# Side-chain replacements in an antibody Fv against a bacterial biotin carboxyl carrier protein

The target is the biotin carboxyl carrier protein subunit of a bacterial acetyl-CoA carboxylase: MGNLVSPLAGNVWKINVSVGDVVEMDDEVIILEALKMETPIYASDAGTVVKIAVKEGESVSEDQVLVVIE

The starting Fv, numbered sequentially along each chain: VH: QVQLQESGPGLVAPSQSLSITCTVSGFSLTRRNVNWVRQPPGKGLEWLGMIDKDGDASYNSALKSRLSISKDNSKSQVFLKMNSLHTDDTARYYCAREIQGALAYWGQGTTLTVSS VL: DIVLTQSPASLSASVGETVTITCRASGNIFKMLAWYQQKQGKSPQLLVYSASKLADGVPSRFSGSGSGTQYSLKINSLQPEDFGSYYCQHSLGYPYTFGGGTKLEIK

Co-folded model of the target and the binder:
């Protein structure tokens, strides 16, 4: 079970995936708003999205789980 | 086999507009972001902008009033337009595919000369 | 915008030496940094991404390191083919920016 975590504190600006989507490594999964910038968060491995642990507009911390990919 | 190839006019006069096409293969523009970078002769690399998988573009802060990036997903083409050209815009123009924020695949570039 | 300051702007070194090129960011970029090599007349080539991960096909004598605002590219046992220019680039968010470059000359 692979967790995609946030590399920094920020707000979830856009979620580009839904549960059940098949992603490839390097697919853009989430965009954060952090430090007045839009920071793309990319899949680190291929797999299927089994859980989205955050909502658009939510504040997240460094290392918080964003998406689970299996 | 990811490939990117730039094509442009080569020589243009000042105050005119530039239009460069990046033709890609080996990946879908609906899944990957494409960036534009230029390099004036003998100088460093300058990031110009990008277009994301959804067709939204971001631009170099100093140039954004003159730049427009668009794409045609079905033709696998990305377009760079720059208005109001100066001789300072003389450079080699590259398109590149982004991976993890890094520009992993580059075209060979096309040279633009702006001369009166 | 994040400003990247590379140093040195140029250096000369002999084959077999070890060199280090630095890149300082104007703010924390959370290891979202890439390094490129460009040989004269060629397109840039990715060497390192995510501060320390080698791109495919890059010799193990190249290594990247750093965190926060301070980053380095190290080249162990320089070879004649390592001559060229080196650039850092951040990807914290758009707009991306490049460092000013480092020209490496082999004696």
């Amino acid at each position: 079970m692979g967790n995609l975590v946030s590399p920094l504190a920020g707000n979830v600006w856009k979620i580009n995936v839904s549960v059940g989507d098949v992603v490839e490594m390097d697919d853009e999964v989430i965009i954060l708003e952090a430090l007045k910038m839009e920071t793309p968060i990319y899949a680190s491995d291929a797999g299927t999205v089994v859980k989205i642990a955050v909502k658009e507009g939510e504040s997240v911390s460094e290392d918080q789980v964003l998406v689970v990919i299996e | 086999q990811v490939q990117l190839q730039e094509s442009g006019p080569g020589l243009v006069a000042p105050s005119q507009s530039l239009s460069i096409t990046c033709t890609v293969s080996g990946f879908s523009l609906t899944r990957r972001n494409v960036n534009w970078v230029r390099q004036p002769p003998g100088k460093g690399l300058e990031w110009l902008g990008m277009i994301d998988k959804d067709g939204d573009a971001s631009y170099n802060s100093a140039l954004k009033s003159r730049l427009s990036i668009s794409k045609d997903n079905s033709k696998s083409q990305v377009f760079l337009k720059m208005n109001s050209l100066h001789t300072d815009d003389t450079a080699r123009y590259y398109c590149a595919r982004e991976i993890q924020g890094a520009l992993a695949y580059w075209g060979q570039g096309t040279t633009l000369t702006v001369s009166s | 915008d994040i400003v990247l300051t590379q140093s040195p702007a140029s250096l000369s070194a002999s084959v077999g030496e070890t060199v280090t090129i630095t890149c300082r960011a104007s703010g924390n970029i959370f290891k979202m940094l890439a390094w490129y090599q460009q040989k004269q007349g060629k397109s840039p080539q990715l060497l390192v991404y995510s501060a320390s991960k080698l791109a495919d096909g890059v010799p193990s004598r190249f290594s990247g390191s750093g965190s926060g605002t301070q980053y380095s590219l190290k080249i162990n046992s320089l070879q004649p083919e390592d001559f060229g220019s080196y650039y850092c680039q951040h990807s914290l968010g758009y707009p991306y920016t490049f460092g000013g470059g480092t020209k490496l000359e082999i004696k």

The heavy chain faces the target's acidic loop, Glu24 to Glu28, and nearby Tyr42. The light chain covers a more hydrophobic patch comprising target Pro7, Leu8, Leu35, Met37 and Thr39. Every structure and binding outcome here comes from computation rather than experiment.

## Leucine in place of heavy-chain Arg32

In CDR-H1, Arg32 forms salt bridges with target Glu24 and Asp27, hydrogen-bonds to the Met25 backbone and rests against Asp26. With leucine, the Fv is predicted to hold the target far more loosely than the starting design does. No reliable pose emerges, plausibly because leucine offers neither charge nor side-chain hydrogen bonds.

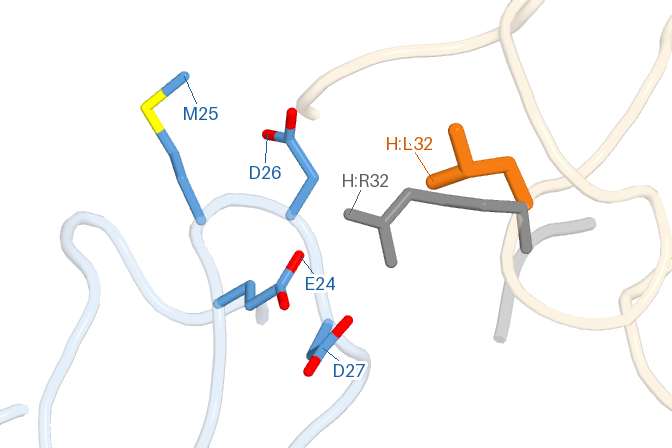
Leucine (orange) in place of heavy-chain Arg32 (gray), with target Glu24, Met25, Asp26 and Asp27 (blue). The close-ups each come from a single predicted structure, whose polar contacts are dashed; only those that persist from model to model count as bonds in the text.

## Tyrosine in place of light-chain Leu92

Leu92, in CDR-L3, lies against target Met37 and hydrogen-bonds through its backbone to Thr39. Tyrosine is predicted to be strongly affinity-reducing. The complex cannot be modelled confidently, but the ring may be too bulky here.

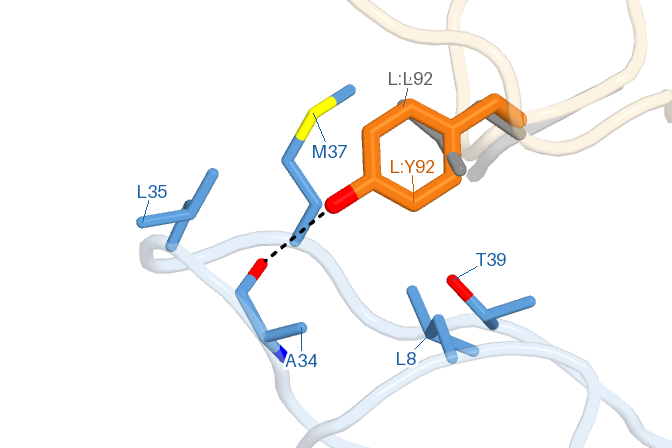
Tyrosine in place of light-chain Leu92, near target Leu8, Leu35, Met37 and Thr39.

## Methionine in place of light-chain Leu92

Methionine takes over the same Met37-facing position. This variant is probably a looser binder than the starting design, by prediction, and again has no dependable pose. Since a flexible hydrophobic chain also loses ground, leucine's compact, branched shape may matter.

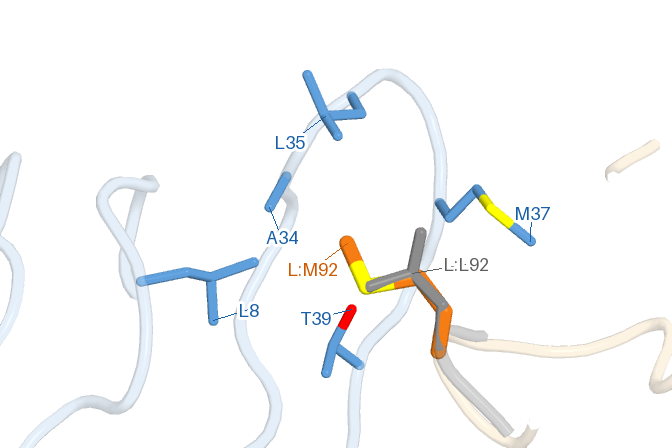
Methionine in place of light-chain Leu92, near target Leu8, Leu35, Met37 and Thr39.

## Phenylalanine in place of heavy-chain Ile99

Ile99, in CDR-H3, sits against target Asp26. With phenylalanine, predicted affinity rises, and this variant becomes the current lead. The ring covers both Met25 and Asp26, while heavy-chain Arg32 gains a salt bridge and heavy-chain Gln100 a backbone hydrogen bond, both to Asp26. The broader nonpolar surface probably seats the loop better.

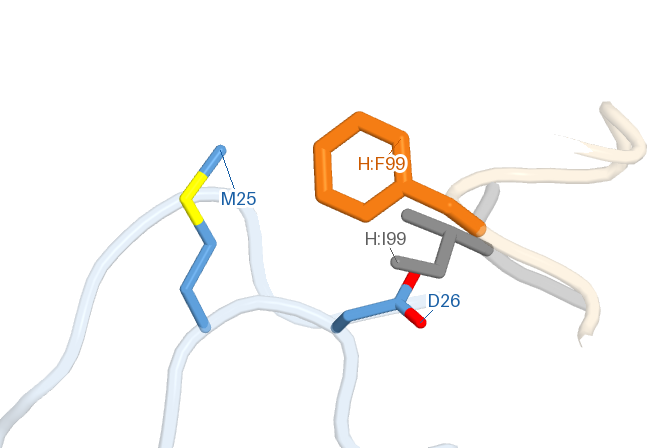
Phenylalanine in place of heavy-chain Ile99, beside target Met25 and Asp26.

## Threonine in place of heavy-chain Ala57 and arginine in place of heavy-chain Glu98

Ala57, in CDR-H2, has no stable target contact, while Glu98, in CDR-H3, hydrogen-bonds to target Tyr42. Together the replacements strengthen the predicted interaction, and both enter the current lead.

Thr57 makes no lasting contact either. Arg98 hydrogen-bonds to and leans on Tyr42, and engages target Asp26 through a salt bridge and a hydrogen bond to its backbone. Heavy-chain Arg32 loses its Asp26 bridge, and heavy-chain Lys53 its packing against target Glu28. Reversing the charge beside an acidic loop makes chemical sense, but neither replacement is tested alone, so the credit cannot be divided.

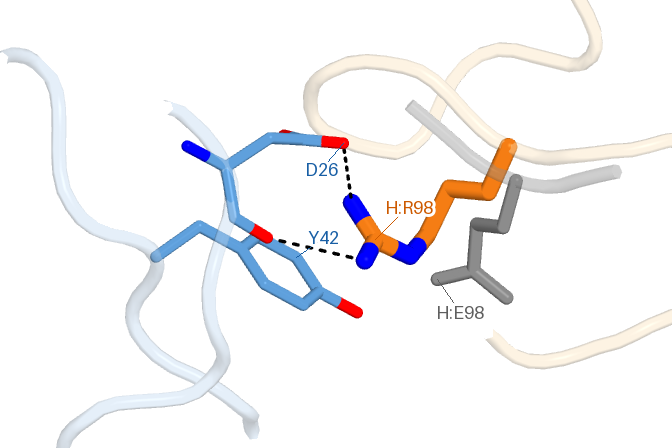
Arginine in place of heavy-chain Glu98, with target Asp26 and Tyr42.

## Tryptophan in place of heavy-chain Arg98

Arg98 now links target Asp26 and Tyr42. Here tryptophan sharply lowers predicted binding. It only grazes those two residues, suggesting that aromatic bulk cannot stand in for a charged hydrogen-bond donor.

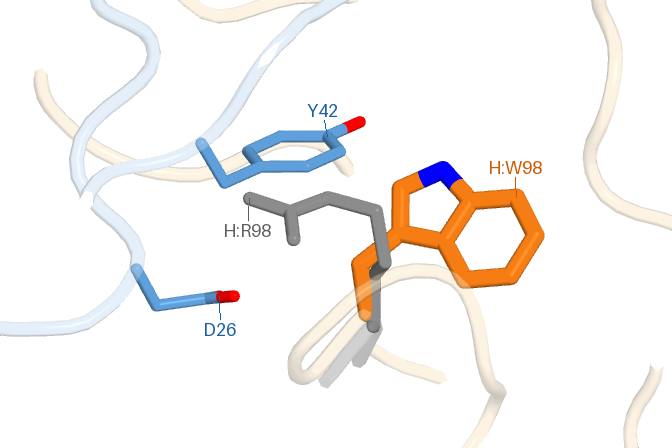
Tryptophan in place of heavy-chain Arg98, with target Asp26 and Tyr42.

## Aspartate in place of heavy-chain Asn33

Asn33, in CDR-H1, just brushes target Glu28. With aspartate, the Fv is expected to hold on more tightly, making this the current lead. Asp33 has no persistent target contact, and heavy-chain Arg98 loses its hydrogen bond to the target Asp26 backbone. The contacts do not explain the gain.

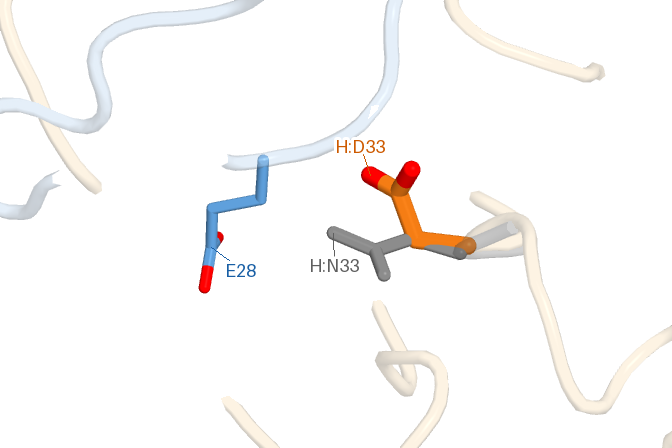
Aspartate in place of heavy-chain Asn33, near target Glu28.

## Histidine in place of heavy-chain Lys53

Lys53, in CDR-H2, makes only marginal contact with target Asn16 and Glu28. Histidine is computed to be affinity-neutral, so lysine stays. The ring settles against Glu28, but heavy-chain Asp52 also comes close to that carboxylate, and the repulsion may cancel any benefit.

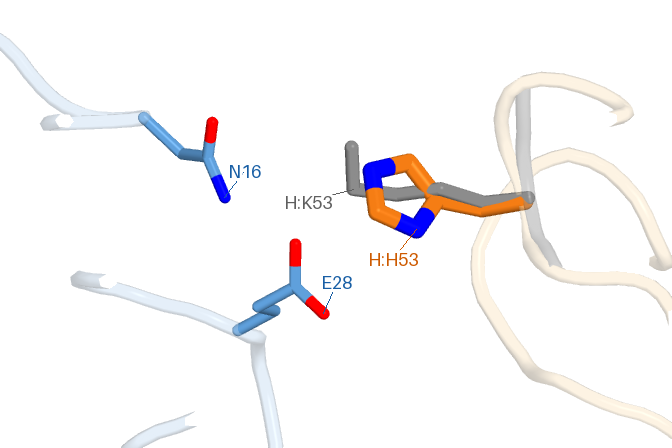
Histidine in place of heavy-chain Lys53, with target Asn16 and Glu28.

## Lysines in place of heavy-chain Arg32 and Arg98

In the current lead, Arg32 bridges target Glu24, Asp26 and Asp27 and bonds to the Met25 backbone, while Arg98 engages Asp26 and Tyr42. The double-lysine variant is predicted to bind more loosely.

Lys32 keeps only the Asp26 and Asp27 bridges. Lys98 retains Tyr42 but trades Asp26 for Glu28. Heavy-chain Gln100 gains packing on Tyr42, and heavy-chain Asp33 ends up near the like-charged Glu28. Arginine's ability to hold several partners may matter beyond its charge, though neither position can be singled out.

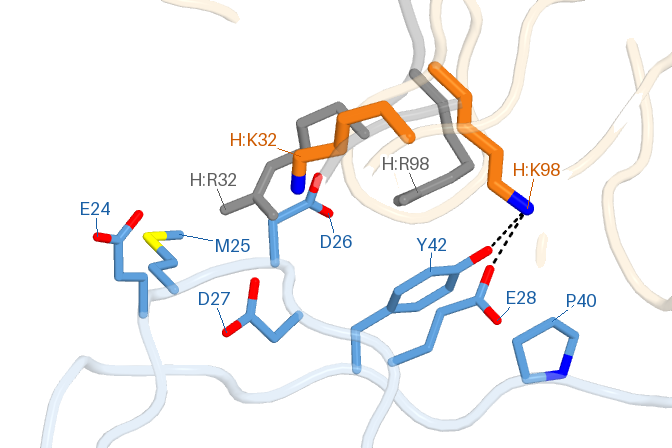
Lysines in place of heavy-chain Arg32 and Arg98, with target Glu24 through Glu28, Pro40 and Tyr42.

## Glutamate in place of light-chain His90

His90, in CDR-L3, scarcely reaches target Met37. With glutamate, predicted affinity falls relative to the current lead. Glu90 makes no consistent contact. So small a contact change explains little, though the charge might unsettle the loop.

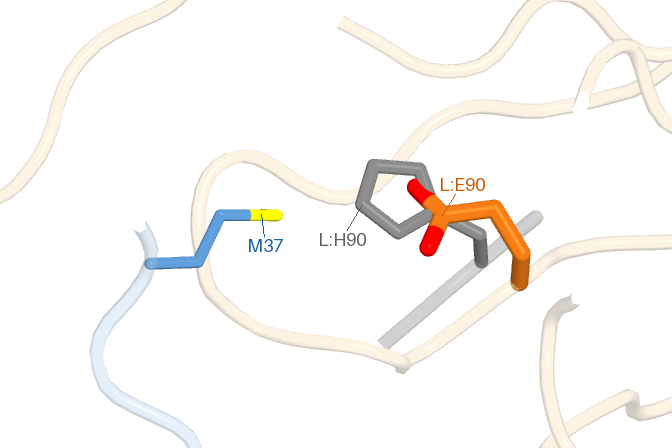
Glutamate in place of light-chain His90, near target Met37.

## Asparagine in place of light-chain Tyr94

Tyr94, also in CDR-L3, lightly touches target Met37, Glu38 and Tyr42. Asparagine weakens the modelled interaction. Only the faint Met37 contact survives, although heavy-chain Arg97 gains a salt bridge to target Asp26. The ring may fill space that asparagine leaves empty.

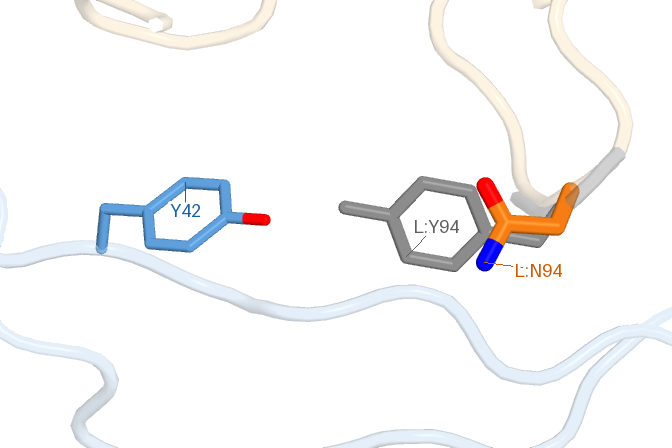
Asparagine in place of light-chain Tyr94, near target Tyr42.

## Serine in place of light-chain Asn28

Asn28, in CDR-L1, skims target Leu35. Here serine keeps predicted binding steady, and the current lead is unchanged. Its contact with Leu35 is equally faint, as fits a peripheral position.

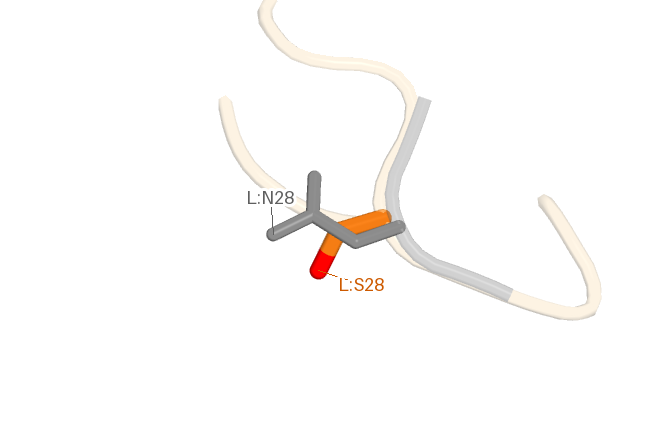
Serine in place of light-chain Asn28, with no target residue close enough to be drawn.

## Tyrosine in place of heavy-chain Arg32

Arg32 holds three target carboxylates and the Met25 backbone. With tyrosine, the predicted grip is far looser than the current lead's. Only a glancing contact with target Asp26 remains. As with leucine, losing the positive charge is the likely cause.

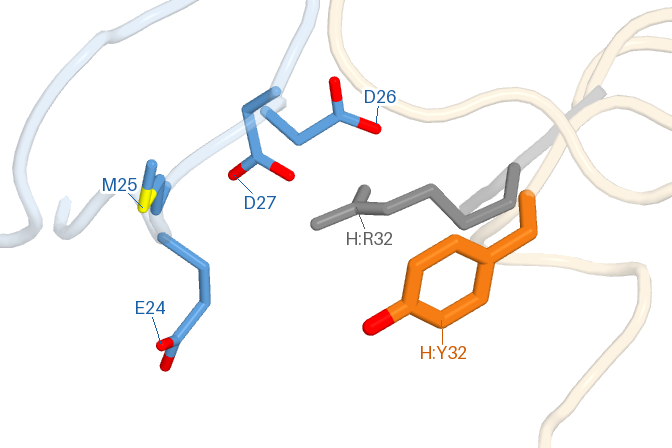
Tyrosine in place of heavy-chain Arg32, with target Glu24, Met25, Asp26 and Asp27.

## Valine in place of light-chain Gly93

Gly93, in CDR-L3, barely meets target Met37 and Glu38. Valine is predicted to reduce affinity greatly. It presses against Met37, but light-chain Leu92 shifts from Met37 to target Leu35. Light-chain Phe30 loses Leu35, and light-chain Met32 loses target Thr39. The added bulk seems to displace its neighbours.

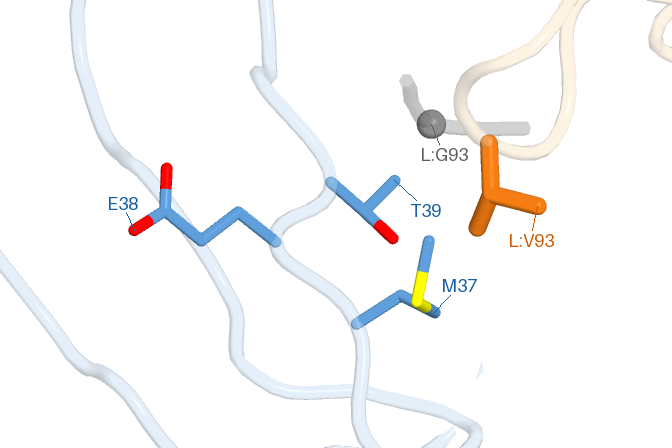
Valine in place of light-chain Gly93, with target Met37, Glu38 and Thr39.

## Lysine in place of heavy-chain Phe99

Phe99 lies across target Met25 and Asp26. The lysine variant is predicted to be looser than the current lead. It hardly contacts either residue and forms no salt bridge, so this position apparently rewards packing over charge.

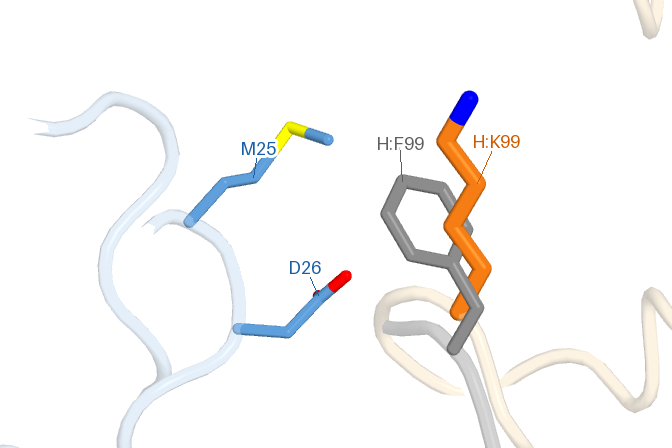
Lysine in place of heavy-chain Phe99, beside target Met25 and Asp26.

## The resulting design and what the target wants

The best design overall carries heavy-chain Asp33, Thr57, Arg98 and Phe99, with the light chain unchanged. It is predicted to bind far better than the starting Fv, through a confidently modelled interface.

Its sequence: VH: QVQLQESGPGLVAPSQSLSITCTVSGFSLTRRDVNWVRQPPGKGLEWLGMIDKDGDTSYNSALKSRLSISKDNSKSQVFLKMNSLHTDDTARYYCARRFQGALAYWGQGTTLTVSS VL: DIVLTQSPASLSASVGETVTITCRASGNIFKMLAWYQQKQGKSPQLLVYSASKLADGVPSRFSGSGSGTQYSLKINSLQPEDFGSYYCQHSLGYPYTFGGGTKLEIK

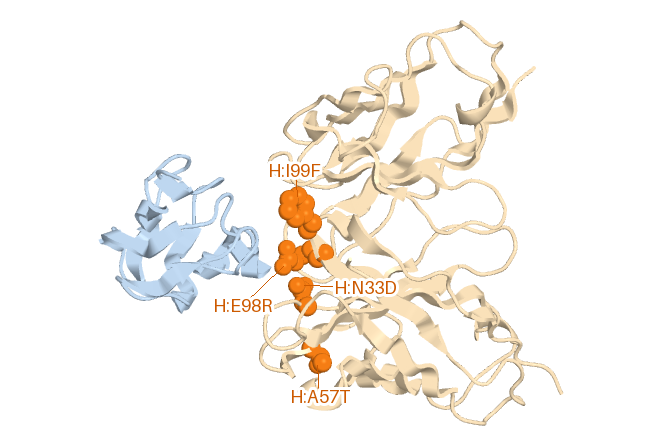
The final complex, with the target in pale blue, the binder in pale orange and side chains that differ from the start as orange spheres.

The predictions favor arginines facing the target's acidic loop: heavy-chain Arg32 for Glu24, Asp26 and Asp27, and heavy-chain Arg98 for Asp26 and Tyr42. Heavy-chain position 99 does best with an aromatic ring over target Met25 and Asp26. Heavy-chain Arg31 adds bridges to target Glu24 and Asp27, and heavy-chain Gln100 hydrogen-bonds to Asp26 and the Ala43 backbone, though neither is varied. Heavy-chain Asp33 is favored for reasons that remain unclear.

On the hydrophobic patch, the models favor keeping the existing fit, with light-chain Phe30 on target Leu8 and Leu35, light-chain Met32 on Pro7 and Thr39, and light-chain Leu92 on Met37.

They disfavor uncharged replacements for heavy-chain Arg32 or Arg98, lysine at both together, and lysine at heavy-chain position 99. In CDR-L3, they argue against added bulk at 92 or 93, glutamate at 90 and asparagine at 94, even where the original residue has little direct contact with the target.